The starting design was a 112-residue nanobody modelled against a phosphoribosyltransferase domain-containing protein from Acaryochloris.

Target sequence: MLPLLAWGHYQGPLKQLLGRLKYDQQAQVARLLGQLLGVTWLETQSHHRQPIVVPIPLHKVRQRERGYNQSALIANSFCQFTGLNVMLNGLVRVRATAAQFSLSPQDRLTNVSEAFRVGPELAQKSRGSKIVLLDDIYTTGATINSAVETLSQAGFQVVEIVVVAKA

Starting design, numbered sequentially rather than by an antibody scheme: EVQLVESGGGLVQAGGSLRLSCVASGIRLEVSLVAWYRQPPGNERDWVATILLTLTFYADSVKGRFTVSRDNAKNTLYLQMNSLEPEDTATYYCWDARSGIWGQGTLVTVSS

A model of the two together, with the target as the first chain:
């Protein structure tokens, strides 16, 4: 099981307050949470040198459920604070295709949600490069597991999962 | 073990003021996102105000009347409530995002 670092707890109260903030205020909060996550990471991590930080790509359905998604701002702030390299497009979501008709409606939503491929910038990096996956909110492991599998099959090593909040 | 304890609630006439306190133990409020929520009678809990590091945020219904602040030395969150209205009647709770813990609440009643 990969190490998971979380700054806080995602519960209805956090979703409610974030949903009440205006867009510029949400961005301010995202930058501050990225810094706090960076403090936590530096205080609890000392073993991996120079991993590449790769955020989980935006998913519109999950964004509506959470009411908040500033993953790029969080990832940038985290990396500015920790000094790590970030690749905002290191993973990209695979577009839905006709092949998804063989799945149940529920499985199609989940499958579309969890299918990734390696982005062109990350694909140019050496095999064995160490990856830290970053997400804003951790509610289930399915998205993370799919991202880890995609990166592993491409020859990268995911060494840690970092999230702002977990349910 | 994280604990949050609210105090300072009571009965006040419309136009009056109250100051609520939330004393924390087991966590440092300085490096957390902490917030006040309120639950009016017969309604769900609703967000009131938040402090995160140096930034403060308020629900539109209380902006300009309420002030959230934090005393790091006492590890205490405050809510200064001015120009109180009957619609502010609720049980007020503090909540900490890092621990996910609620306080027990303190009742504020604003009479006409």

The binder lay across a mostly helical surface. Its CDR2 residues L52, L53, L55 and F57 covered the target between L21 and L36, while binder L33, A97 and R98 gathered around the target's loop residue W7. Binder Y37, W47 and W95 met the target's P13 to L21 stretch, and D46 formed a salt bridge with target R20. All structures and binding effects here are computed estimates that only experiments could confirm.

Relative to the start, F57Y, R98Y and G100T together seemed to strongly disfavor complex formation. Binder F57 had rested on target L21, Q25 and V29, R98 had packed and hydrogen-bonded at the W7 loop, and G100 had only grazed H9 and Q11. The variant could not be placed reliably, and no single mutation could be blamed.

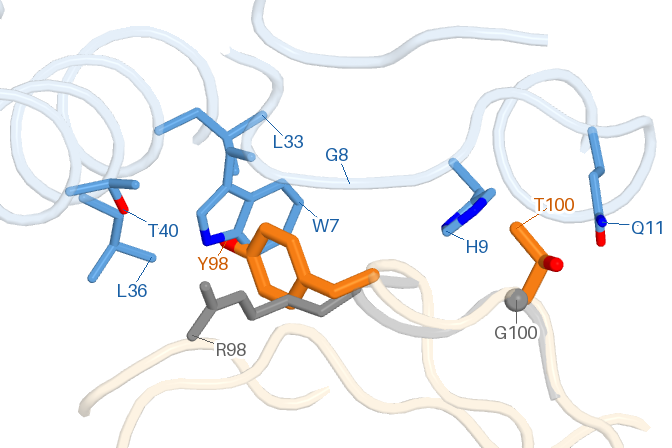
R98Y and G100T laid onto the earlier pose near target W7, H9 and Q11, with old side chains gray, new ones orange and target residues blue. Dashes in these pictures mark polar contacts in a single prediction; the discussion ignores those that don't recur across predictions.

Were the binder to take on L52I, the predicted result would be better binding. This CDR2 side chain traded target V29 for L36 while keeping L32 and L33. Branching closer to the backbone may have suited this leucine-rich helix. The variant became the best design so far.

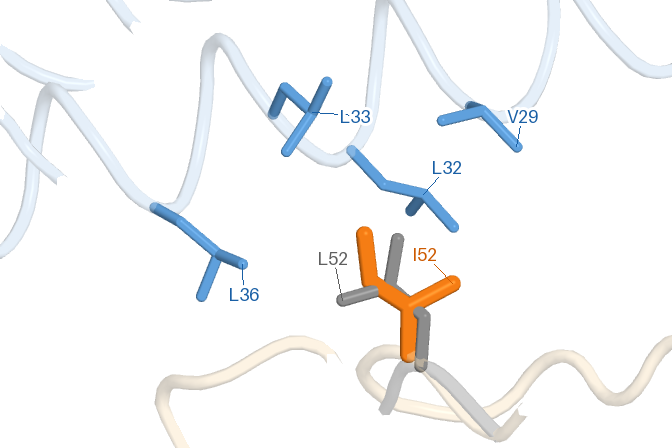
L52I beside target V29, L32, L33 and L36.

With I52R and A97S, the computed verdict was much worse binding, and no dependable pose emerged. Pushing a charge into the three target leucines around binder I52 was a plausible cause, but the serine, at a position that had packed on target W7, was not tested separately.

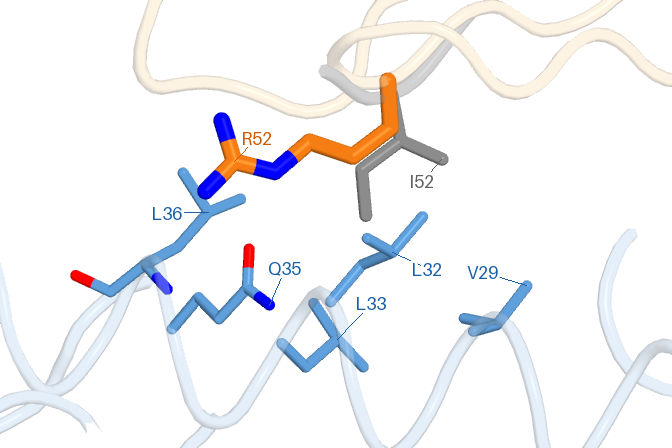
I52R laid onto the earlier pose near target L32, L33 and L36.

Compared with the best design so far, L33N seemed to work heavily against complex formation. The CDR1 leucine had leaned on target W7, and with asparagine the binder found no convincing position. A polar amide was probably a poor partner for that largely nonpolar spot.

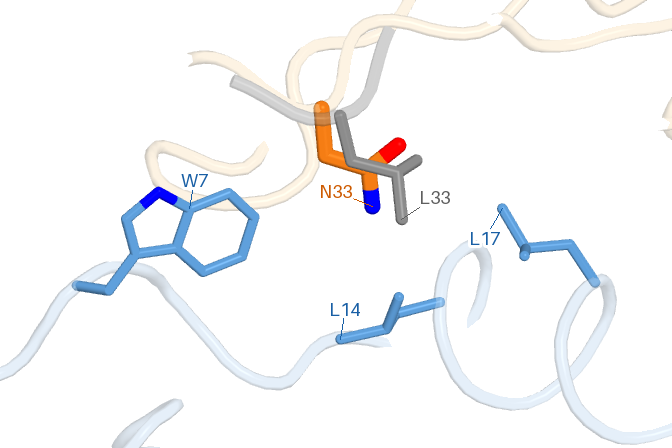
L33N laid onto the earlier pose near target W7, L14 and L17.

Adopting L33I, W95G and S99I was expected to cost a great deal of binding. The pose again became uncertain. Glycine removed the CDR3 ring that had covered target P13 and L14, a likely penalty, though the changes beside target W7 and H9 may have contributed.

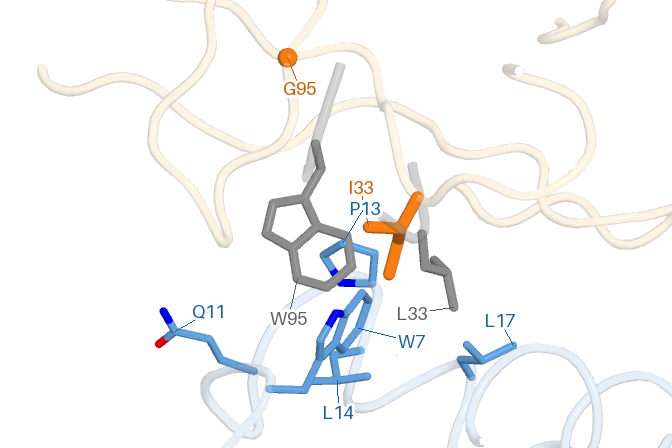
L33I and W95G near target W7, P13, L14 and L17.

For R28N, predicted binding held steady. In the best design so far, this CDR1 arginine had formed a salt bridge with target E43, whereas asparagine made no lasting contact. The bridge apparently added little, and the mutation was not kept.

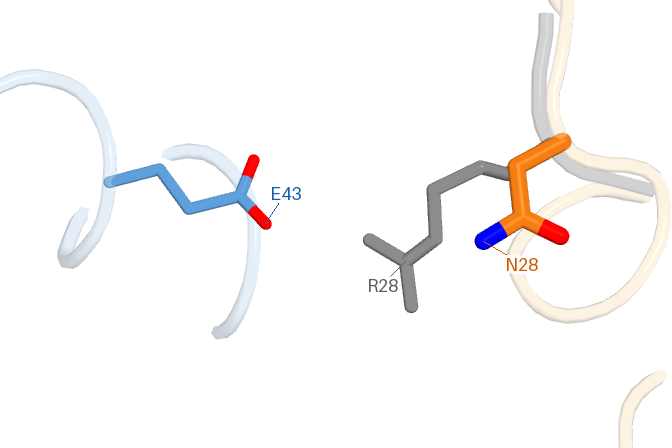
R28N near target E43.

R98I seemed to leave complex formation about as favorable as in the best design so far. Isoleucine gave up the arginine's hydrogen bonds to target T40 and the W7 backbone, but still packed on W7 and bonded to H9 through its own backbone. The charge therefore looked dispensable, although R98 stayed.

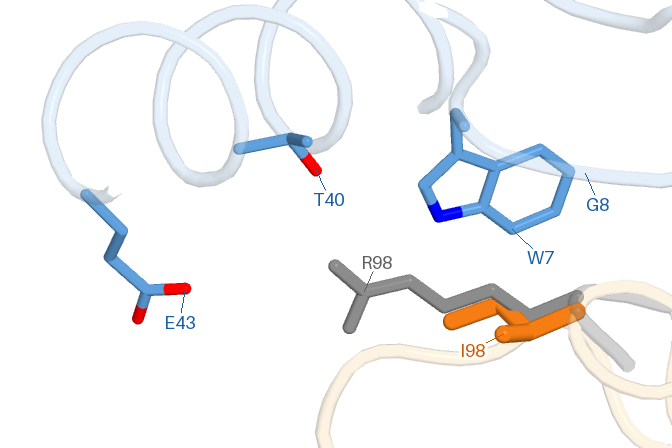
R98I among target W7, G8, T40 and E43.

Were the binder to carry L33Y, F57R and A97D, a large loss of binding would be expected. No trustworthy pose remained. Two charges had replaced side chains that packed on target L21, Q25, V29 and W7, which may have been costly, but the three effects could not be separated.

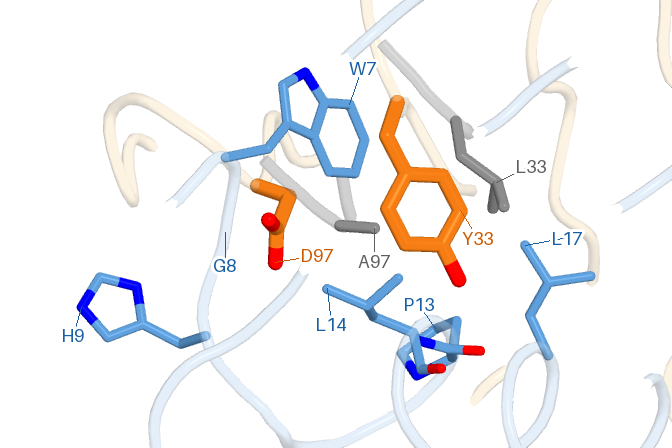
L33Y and A97D near target W7, H9, L14 and L17.

The computed verdict on L33A, L53I and R98K was little change. Binder A33 still touched target W7, I53 kept L32, Q35 and L36, and K98 held W7 and T40 with fewer hydrogen bonds. Elsewhere, binder I52 slid from target L33 and L36 to V29, T50 gained L17, and W47 lost its bond to Q16. Gains and losses may have cancelled, and none of these mutations was retained.

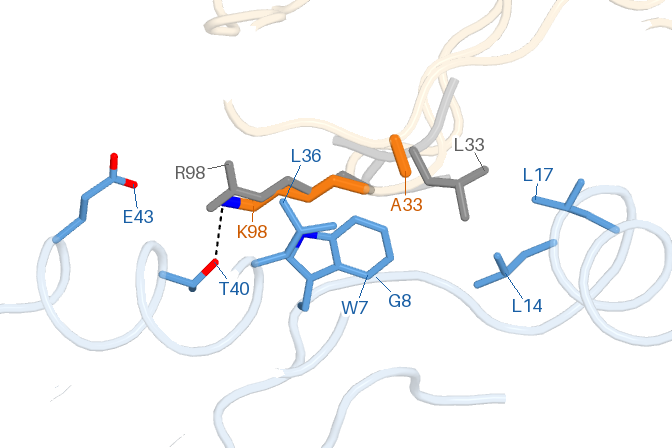
R98K and L33A near target W7, L14, L17 and T40.

Relative to the best design so far, A97Q appeared to disfavor complex formation. Glutamine added packing on target L14 and hydrogen-bonded to the backbone of H9, Q11 and L14, but the binder shifted. Despite some new CDR1 packing, its framework residues Y37, D46 and W47 lost polar links to target P13, R20 and Q16. The longer side chain probably won local contacts at the expense of the overall fit.

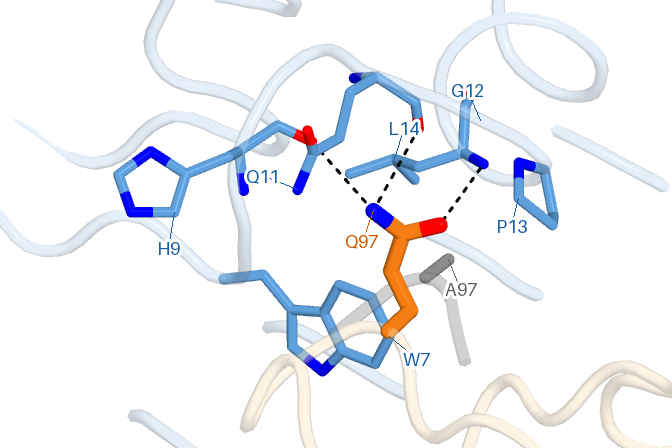
A97Q beside target W7, H9, Q11 and L14.

Taking on V31F, F57L and S99Q was predicted to improve binding. In CDR1, F31 preserved the backbone hydrogen bond to target W7 and newly reached L36 and V39. Binder L57 kept target L21 and Q25 but let go of V29, Q99 merely brushed H9, and T50 picked up L17. The phenylalanine's added nonpolar packing was a reasonable explanation, though unproven. All three were carried forward in the new best design so far.

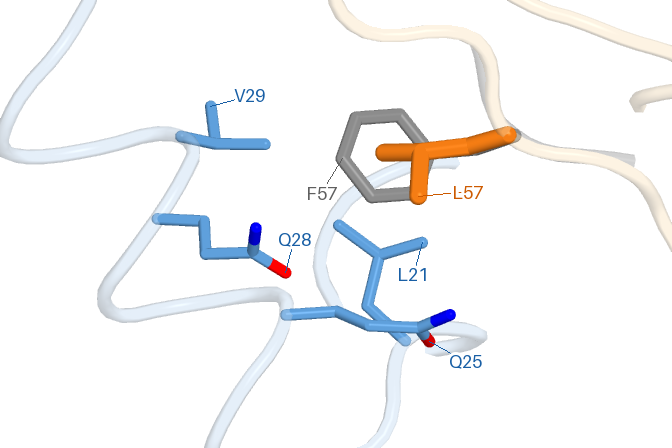
F57L beside target L21, Q25, Q28 and V29.

For L33N in this background, modelled binding worsened sharply. Asparagine still touched target W7, but binder F31 lost target L36, L57 lost L21, and W47 lost its hydrogen bond to Q16. As before, the amide seemed to be the trouble rather than the smaller size, since a variant containing alanine here had held steady.

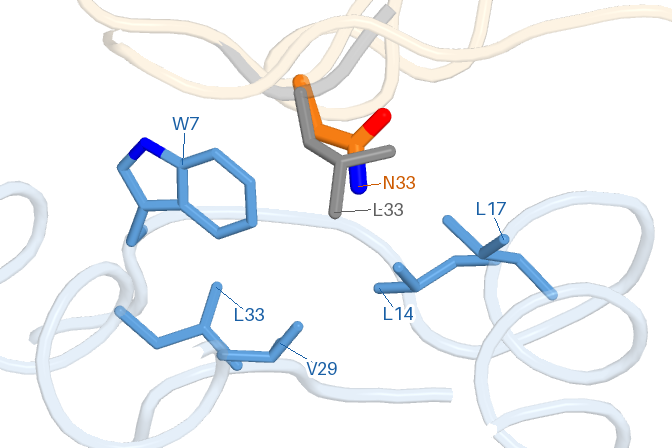
L33N among target W7, L14, L17, V29 and L33.

Against the best design so far, R98K seemed to leave complex formation essentially unaffected. Lysine dropped the hydrogen bond to target T40 while retaining W7 packing and the backbone bond to H9, again suggesting that the T40 bond mattered little. Arginine remained in place.

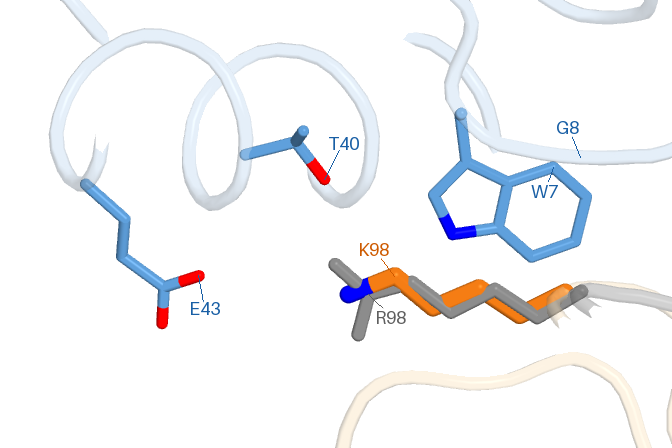
R98K among target W7, G8, T40 and E43.

Were the binder to gain L33Y and W95M, the expected result would be stronger binding. Where leucine had met only target W7, tyrosine also reached L14, L17 and V29. Methionine kept target P13 and exchanged L14 for L17. Binder A35 gained L17, R28 paired with E43, and Y37 moved its hydrogen bond from P13 to Q16, while D46 lost R20. The slimmer methionine may have made room for the tyrosine, which had earlier been part of a much poorer variant with different partners. The pair was kept, giving a new best design so far.

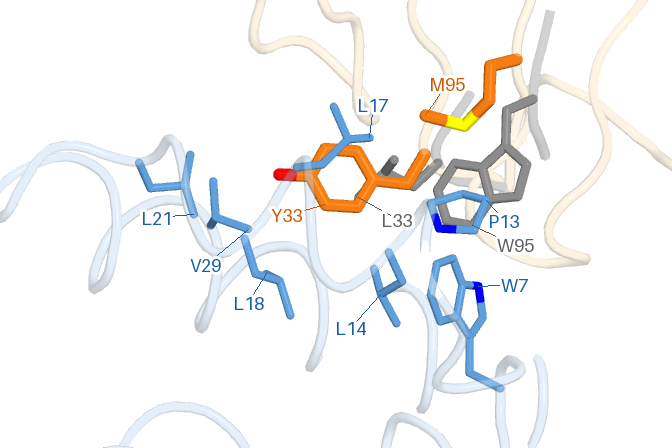
L33Y and W95M among target W7, P13, L14, L17 and V29.

With R98Y, the predicted verdict was far weaker binding, with no reliable pose. Arginine had packed on target W7 and hydrogen-bonded to W7, H9 and T40. Because isoleucine and lysine had been tolerated, the rigid, bulky ring was a likelier problem than the lost charge, and it may also have harmed the first variant.

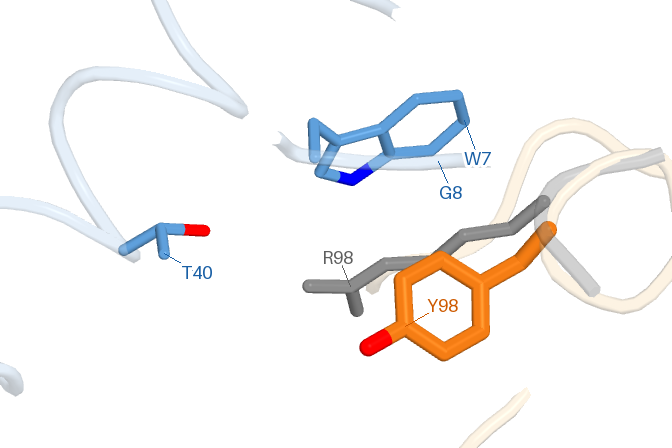
R98Y near target W7, G8 and T40.

The best design overall combined V31F, L33Y, L52I, F57L, W95M and S99Q. It had a confidently modelled interface and was predicted to bind far better than the start.

Final design: EVQLVESGGGLVQAGGSLRLSCVASGIRLEFSYVAWYRQPPGNERDWVATIILTLTLYADSVKGRFTVSRDNAKNTLYLQMNSLEPEDTATYYCMDARQGIWGQGTLVTVSS

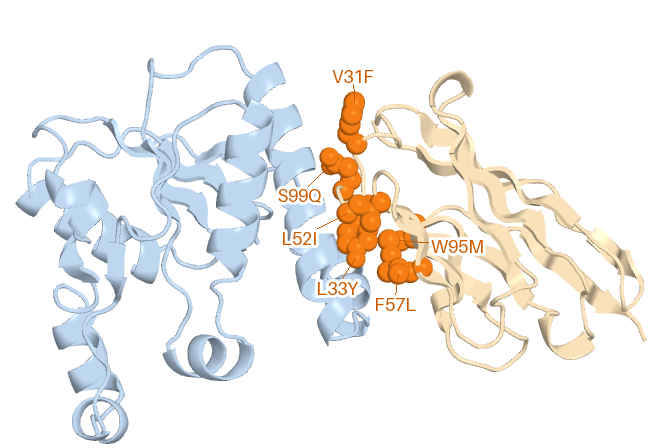
The final complex, with the target pale blue, the binder pale orange and side chains that differ from the start as orange spheres.

The predictions favored broad nonpolar coverage of target W7, P13, L14 and L17 and of the helix from V29 to V39. Aromatics at binder positions 31 and 33 and methionine at 95 supplied much of it, though each was favored only as part of a group. In CDR2, isoleucine was preferred to leucine at 52, with aliphatic side chains at 53, 55 and 57 completing the surface. Binder 97 did best as a small alanine, and 98 accepted arginine, lysine or isoleucine against target W7. Polar links to target E43 and T40 looked optional, and binder K63 remained near the like charge of target K22, an untested possible weakness. The predictions argued against asparagine at binder 33, glutamine at 97 and tyrosine at 98, and less certainly against glycine at 95 or charges at 52, 57 and 97.